# A helical minibinder against the flagellar export chaperone FliS

## The starting design

The target was FliS, a bacterial chaperone involved in flagellin export.

Target sequence: MSAAQNMNVYLNNHYEGMTPEKLIHMLYQGALKHLGFARQGLIEKDPKKRGEHLGKVISIISELNTSINPEVNDESTQFLRGLYASMLAELPKVSITNDVKTIDITCSYLKKLNEIWENEVLNNKGKKAGVKANNSGASQPTYGNRYSSGNVIDPKSIFA

Starting binder, 63 residues: MSEREFYLAVIAILYQLIYLLELSEDPDDPEEVKEAKREAKRRARRLIRLYKRIVKEIDEAAQ

Structure prediction before any mutation:
Amino acid sequence: MSAAQNMNVYLNNHYEGMTPEKLIHMLYQGALKHLGFARQGLIEKDPKKRGEHLGKVISIISELNTSINPEVNDESTQFLRGLYASMLAELPKVSITNDVKTIDITCSYLKKLNEIWENEVLNNKGKKAGVKANNSGASQPTYGNRYSSGNVIDPKSIFA
Amino acid sequence: MSEREFYLAVIAILYQLIYLLELSEDPDDPEEVKEAKREAKRRARRLIRLYKRIVKEIDEAAQ
């Protein structure tokens, strides 16, 4: 079942709070949920549980990756495709390595993406969203105050 | 994650949302659903313009 088919099912259900933006949030939440269960399977030494939930995470991230518009190939889409591609390359290795670090790094990045989406898109309805207030950073989350050295990280290096 | 990377991620997910909405378009959708899709695309395009401007300003300040 594709994300576009899920969009139609989702919007036709007529429940309060159903917006197209919410579908993206639900995909991230689903991936995070299954990462948690896969992590639990690792801790419990239950390779069947780990593998089932890891497979669901891979399926969700694959769908996210294929729904990035193929006709938009700018720095933003290249960054996100690179991030998803790195996750898709590394997550299957967990069934061999039993490496919880791969799960935790994936979880950390999906949490960040979900938080960005929630804060900038879902929760900014009816606000002066993202309009630059020329104040000393008081109008925005402060976790961007720790400057890195100016270059966008290579998404393939996130598992190094 | 840097401030610049934050905005790049948001822009990319907004493009993703627009594409999903376009793929989901169905002539048999109720008019309410068609309007919700149109409005979501409009909101997403407006935010893309805003965040692209912010990235450009970050880049210019770094020159």
């Amino acid at each position: 079942m594709s994300a576009a088919q899920n969009m139609n099912v989702y919007l036709n259900n007529h429940y309060e709070g159903m917006t197209p933006e919410k579908l993206i949030h639900m995909l991230y939440q689903g991936a995070l949920k299954h990462l948690g269960f896969a992590r639990q399977g690792l801790i419990e030494k239950d390779p069947k549980k780990r593998g089932e939930h890891l497979g669901k995470v891979i399926s969700i991230i694959s769908e996210l990756n294929t729904s990035i518009n193929p006709e938009v190939n700018d720095e933003s889409t290249q960054f996100l495709r690179g991030l998803y591609a790195s996750m898709l390359a590394e997550l299957p290795k967990v069934s061999i390595t039993n490496d919880v670090k791969t799960i935790d790094i994936t979880c950390s990045y999906l949490k960040k993406l979900n938080e960005i989406w929630e804060n900038e898109v879902l929760n900014n309805k009816g606000k002066k969203a993202g309009v630059k207030a020329n104040n000393s950073g008081a109008s925005q989350p402060t976790y961007g105050n720790r400057y890195s050295s100016g270059n966008v990280i290579d998404p393939k290096s996130i598992f190094a | 994650m840097s401030e610049r990377e934050f905005y790049l991620a948001v822009i990319a997910i907004l493009y993703q949302l627009i594409y999903l909405l376009e793929l989901s378009e169905d002539p048999d959708d109720p008019e309410e659903v068609k309007e919700a899709k149109r409005e979501a695309k409009r909101r997403a395009r407006r935010l893309i313009r805003l965040y692209k401007r912010i990235v450009k300003e970050i880049d210019e300040a770094a020159q």

All structures and binding outcomes here are computed predictions, with no affinity measurements behind them.

The binder had two helices. Helix 1 made most of the contacts, lying along a target surface that included Ile24, Tyr28, Ser76, Leu80, Ile116 and Trp117. From helix 2, the binder's Arg43 and Lys52 formed salt bridges with the target's Glu21 and Asp74. A script chose the mutations, all in the binder, and each mutant was built on and compared with the current lead, initially the starting design.

## The N-terminus and helix 2

The mutation p.Ser2Thr fell in the N-terminal loop, where serine grazed the target's Ser148. This variant was predicted to bind no differently from the current lead, and was not kept. Threonine rested against the target's Val152 and the pose shifted, but the extra methyl group apparently added little.

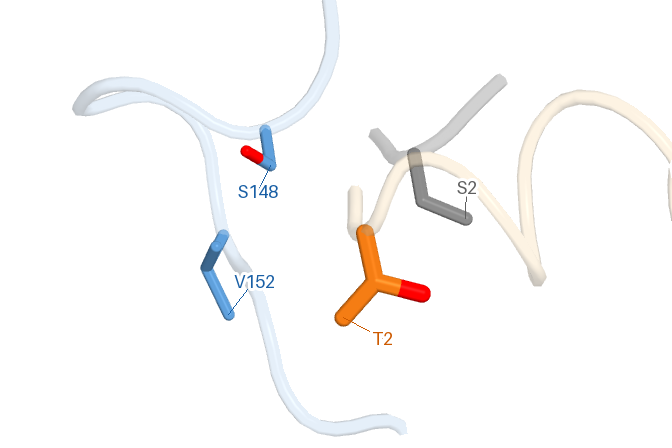
The p.Ser2Thr site near target Ser148 and Val152, with the old side chain gray, the new one orange and target residues blue. Dashes in these pictures mark polar contacts in a single prediction; the description keeps to bonds found in a majority of the models.

In helix 2, p.Leu50Thr replaced a leucine that only brushed the target's Ala129 and Gly130. The swap left an equally good binder in the model, so the lead stood. Threonine made no steady target contact, suggesting that leucine's light touch had been dispensable.

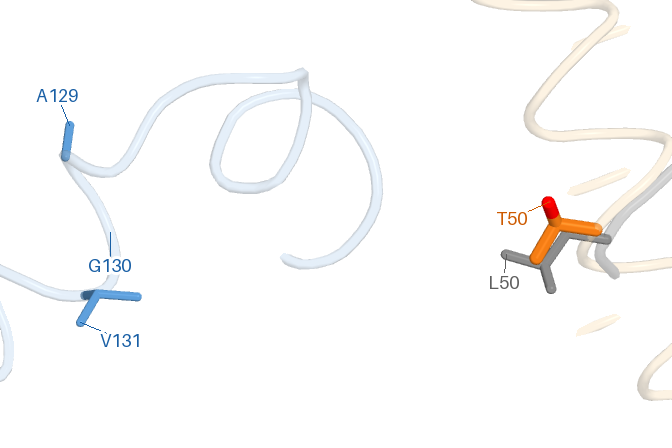
The p.Leu50Thr site with target Ala129, Gly130 and Val131.

Further along, p.Glu57Phe changed a glutamate with no lasting target contact. With it in place, the binder was predicted to match the current lead, which was retained. Phenylalanine found no stable partner either, and an aromatic ring presumably offers little without a surface to cover.

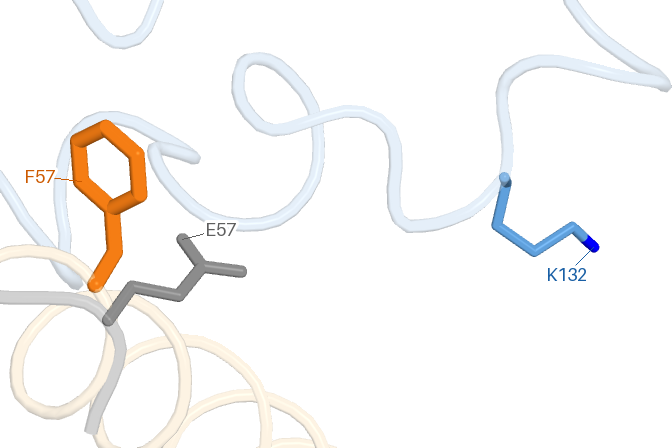
The p.Glu57Phe site with target Lys132.

## The binding face of helix 1

The mutation p.Ile11Met altered an isoleucine lying against the target's Ser76. What followed for predicted binding was impairment, and the mutant was dropped. Methionine still met Ser76, while the binder's Lys52 lost its salt bridge to the target's Asp74. A more flexible side chain may have supported this edge less well, though the local contacts did not explain the result.

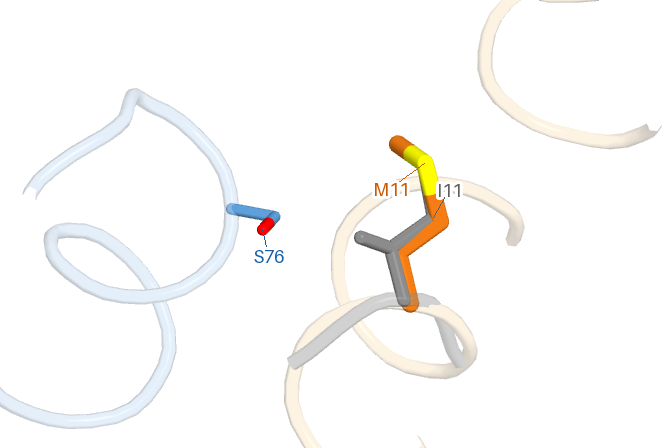
The p.Ile11Met site with target Ser76.

Next, p.Ile13Met replaced an isoleucine nestled against the target's Tyr28 and Trp117. This form performed better than the current lead in the prediction and took its place. Methionine kept both partners and reached the target's Leu113, while the binder's Leu17 gained contact with the target's Ile24. Without isoleucine's branch next to the backbone, the side chain probably settled more easily into this hydrophobic patch.

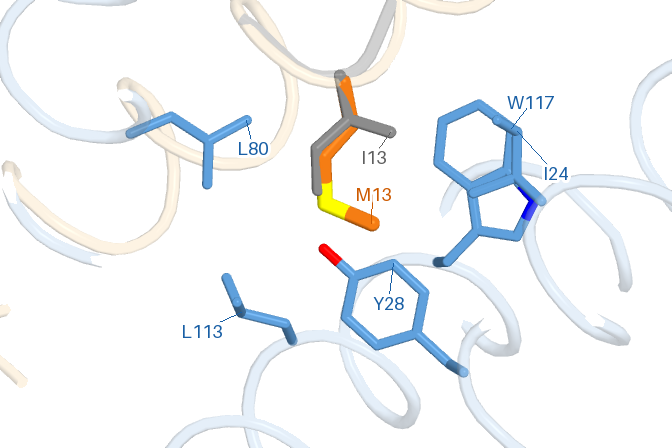
The p.Ile13Met site among target Ile24, Tyr28, Leu80, Leu113 and Trp117.

The mutation p.Gln16Tyr removed a glutamine that touched the target's Ile24, Ser67 and Ile68 and hydrogen-bonded to Ser67 and the Leu64 backbone. The variant was a weaker predicted binder than the current lead and was discarded. Tyrosine still touched Ile24 and Ser67, but the hydrogen bonds vanished and the pose moved, bringing the binder's Glu22 near the target's like-charged Glu71. The bulky ring likely could not reproduce the geometry of glutamine's amide, which both donates and accepts hydrogen bonds.

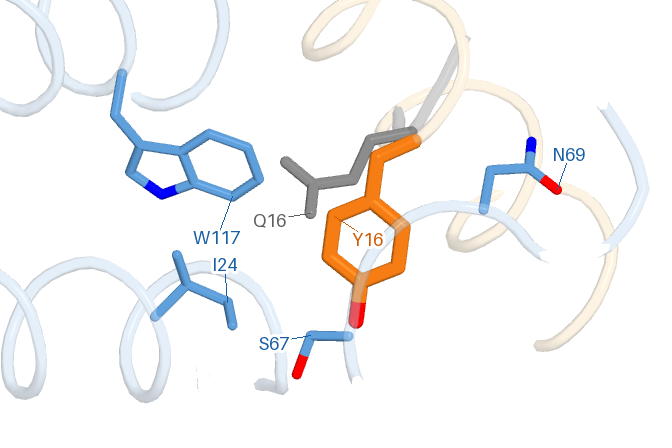
The p.Gln16Tyr site with target Ile24, Ser67, Asn69 and Trp117, the old binder overlaid on the new pose.

Near the start of the helix, p.Glu3Asp shortened a glutamate that skimmed the target's Tyr143. The substitution left predicted binding about the same and was not adopted. Aspartate made only glancing contact with the target's Arg146 and Ser148, so neither acid seemed firmly engaged.

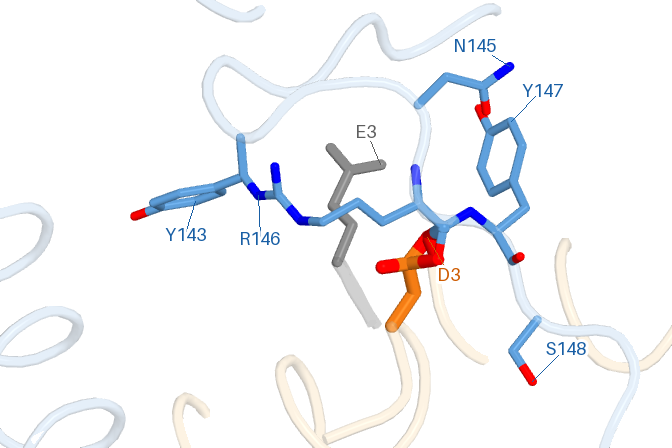
The p.Glu3Asp site with target Tyr143, Arg146 and Ser148.

The mutation p.Ala12Leu enlarged an alanine seated against the target's Ser76, Thr77 and Leu80. With leucine in place, the binder was predicted to underperform the current lead by a wide margin, and it was rejected. Leucine had the same neighbors, but the binder's Glu5 and Ala9 lost the target's Phe79, and its Met1 lost the target's Tyr109. There was probably room only for a small residue, with leucine wedging that end of the helix away.

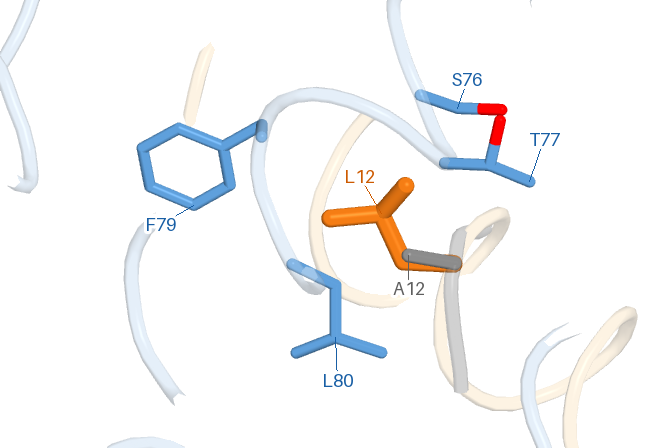
The p.Ala12Leu site with target Ser76, Thr77, Phe79 and Leu80.

The mutation p.Met13Leu revisited the methionine that contacted the target's Tyr28, Leu113 and Trp117. It had no net effect on computed binding, and methionine stayed. Leucine kept Trp117 but exchanged the other partners for the target's Leu80. The Leu113 contact therefore looked optional. Methionine and leucine both lack isoleucine's β-branch, which may be what suited this site.

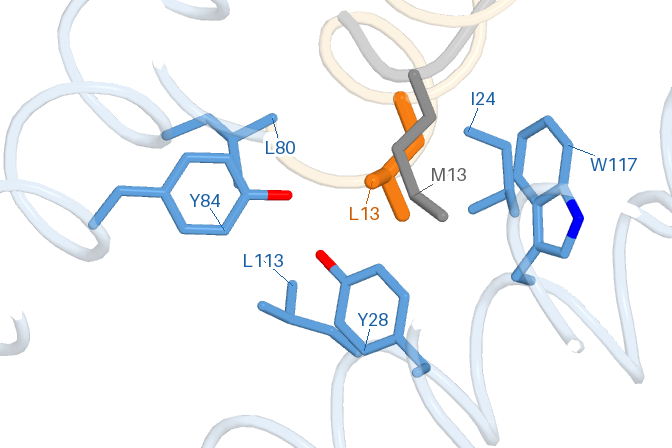
The p.Met13Leu site among target Tyr28, Leu80, Leu113 and Trp117.

## The flanks of the central patch

In helix 2, p.Arg43His replaced the arginine paired with the target's Glu21. This form performed on a par with the current lead in the model and was set aside. The salt bridge disappeared, the pose shifted and histidine leaned on the target's Lys125. That new contact may have offset the loss.

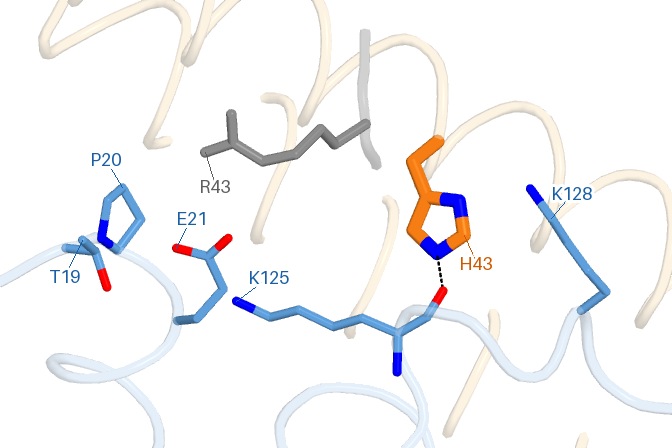
The p.Arg43His site with target Glu21, Lys125 and Lys128.

Within helix 1, p.Leu8Pro changed a leucine that covered the target's Glu75 and Ser76. The variant was predicted to bind more weakly than the current lead and was not kept. Proline retained only Ser76, and the binder's Ala12 lost the target's Thr77. Proline has no backbone amide hydrogen, so it probably distorted the helix as well as covering less surface.

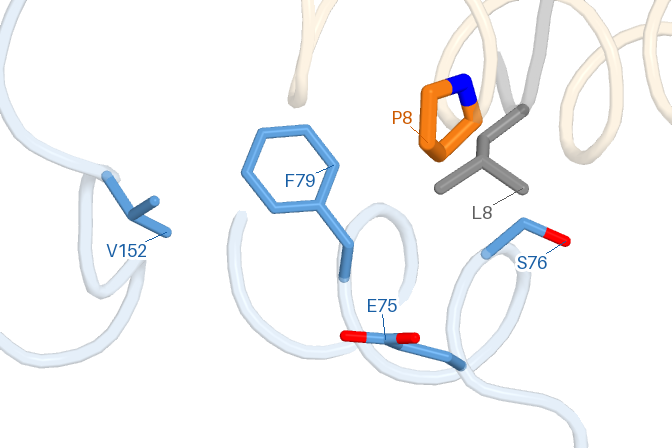
The p.Leu8Pro site with target Glu75, Ser76, Phe79 and Val152.

The mutation p.Phe6Asp put an acid in place of a phenylalanine resting on the target's Ile116. The swap produced a stronger predicted binder, which became the current lead, carrying p.Phe6Asp/p.Ile13Met. Aspartate still touched Ile116 and formed a salt bridge with the target's Lys112. The binder's Ser2 also gained a backbone-to-backbone hydrogen bond with the target's Asn151. Beside a lysine, a complementary charge was likely worth more than an aromatic ring.

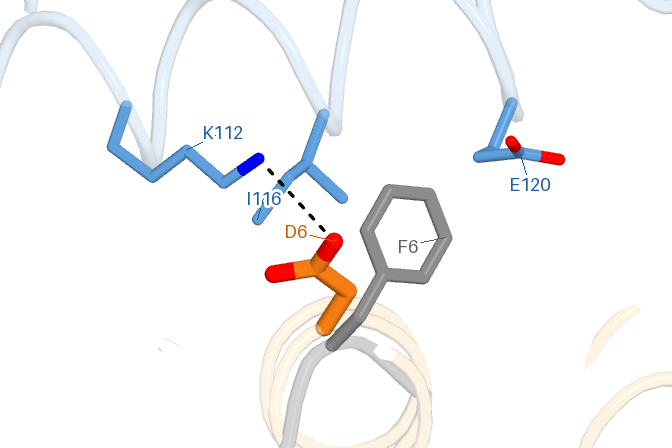
The p.Phe6Asp site with target Lys112, Ile116 and Glu120.

In helix 2, p.Ala40Ser added a hydroxyl to an alanine touching the target's Pro20. The mutant was computed to match the current lead and did not replace it. Serine kept that contact and hydrogen-bonded to the target's Glu21, but the binder's Gln16 lost its bond to the target's Ser67. Gain and loss may have cancelled.

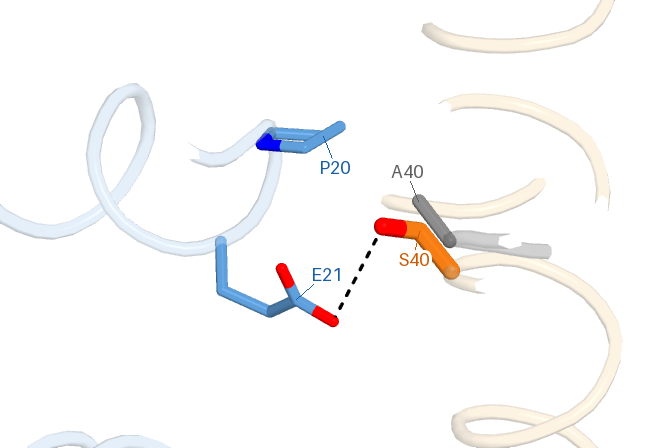
The p.Ala40Ser site with target Pro20 and Glu21.

Back in helix 1, p.Ala9Val enlarged an alanine lying on the target's Phe79. No net change in predicted binding followed, and alanine was retained. Valine additionally reached the target's Leu113 and Ile116, while the binder's Met13 lost Leu113. The extra bulk seemed to redistribute the packing without improving it.

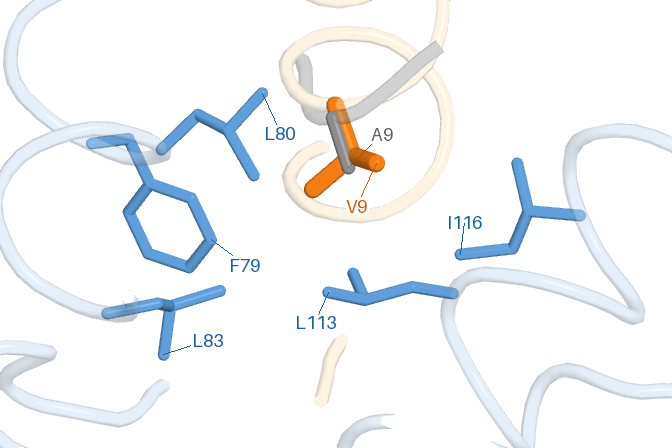
The p.Ala9Val site among target Phe79, Leu80, Leu113 and Ile116.

## Polar contacts and the interface rim

The mutation p.Arg43Ser shortened the arginine that bridged to the target's Glu21. This form performed worse than the current lead in the prediction and was dropped. Serine held no steady target contact, the pose shifted, and the binder's Met13 and Leu14 lost the target's Leu113 and Val121, respectively. Since histidine had been tolerated in the earlier lead, the likely need was a side chain large enough to reach the target, with or without a salt bridge.

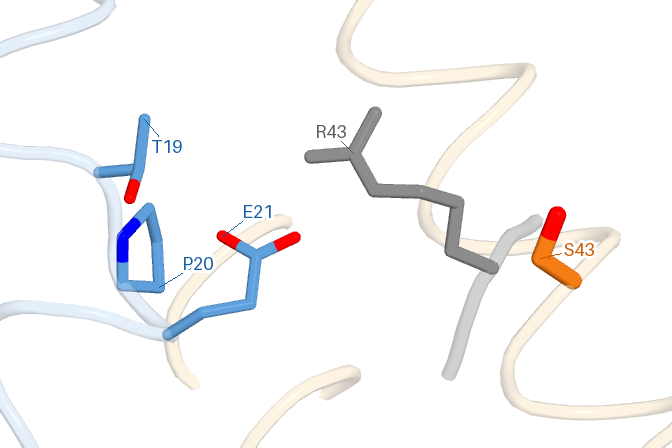
The p.Arg43Ser site with target Thr19, Pro20 and Glu21.

The mutation p.Lys52His replaced the helix 2 lysine paired with the target's Asp74. Predicted binding was no different from that of the current lead, which stayed. Histidine hardly reached Asp74, suggesting that this salt bridge contributed little, perhaps because water competed for the charges.

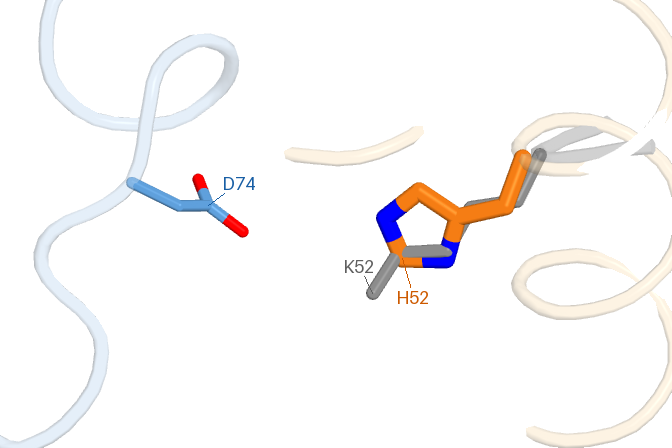
The p.Lys52His site with target Asp74.

The mutation p.Glu3Asp was tried again, now in a lead where Glu3 made a backbone hydrogen bond with the target's Ser148. The swap left an equally good predicted binder and was not carried forward. Aspartate merely grazed the target's Tyr147, and the bond between binder Ser2 and target Asn151 disappeared. These contacts with the target's tail were apparently expendable.

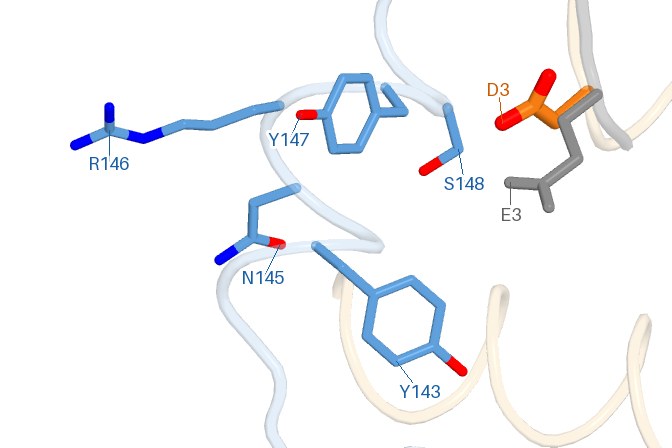
The p.Glu3Asp site with target Tyr143, Tyr147 and Ser148.

In helix 2, p.Leu47Tyr replaced a leucine resting on the target's Val121. With tyrosine in place, the binder was expected to match the current lead, which again stood. The ring lay against the target's Asn124 instead, seemingly trading one peripheral contact for a comparable one.

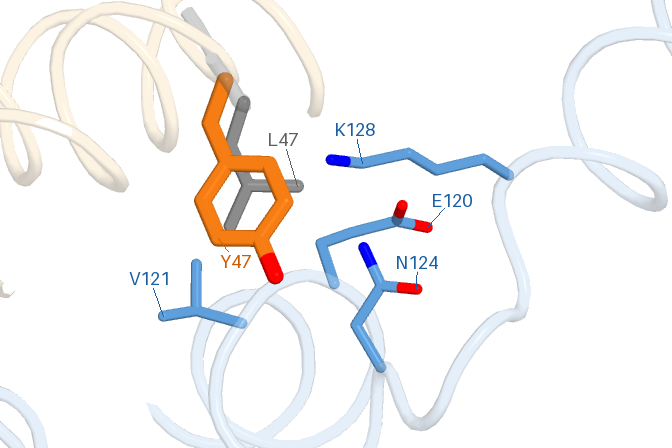
The p.Leu47Tyr site with target Glu120, Val121, Asn124 and Lys128.

## The final design

The best design was p.Phe6Asp/p.Ile13Met. It was predicted to bind far better than the starting design, and its interface was modelled with confidence.

Final binder sequence: MSEREDYLAVIAMLYQLIYLLELSEDPDDPEEVKEAKREAKRRARRLIRLYKRIVKEIDEAAQ

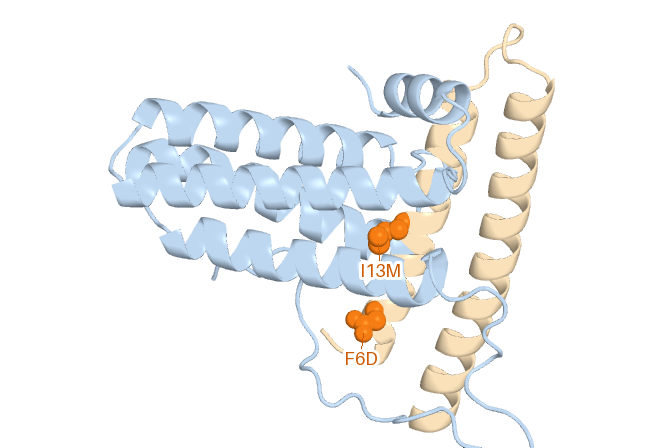
The final complex, with the target pale blue, the binder pale orange and the side chains changed by p.Phe6Asp/p.Ile13Met as orange spheres.

## What FliS wants from a binder

The predictions favored an unbroken helix 1 carrying the interface. At binder position 13, they preferred a hydrophobic side chain without a β-branch, methionine or leucine, against the target's Trp117. Position 6 did better with aspartate, facing the target's Lys112. Position 12 favored a small alanine against the target's Ser76, Thr77 and Leu80, and position 16 favored glutamine, hydrogen-bonding to the target's Leu64 backbone and Ser67. The binder's Leu8 and Ile11 were best left alone. On helix 2, position 43 suited a residue that reached the target, either arginine or histidine.

The predictions argued most strongly against bulk at binder position 12, and also against proline at 8, methionine at 11, tyrosine at 16 and serine at 43. The substitutions tried at positions 2, 3, 9, 40, 47, 50, 52 and 57 made little difference, so a new contact alone did not guarantee better predicted binding.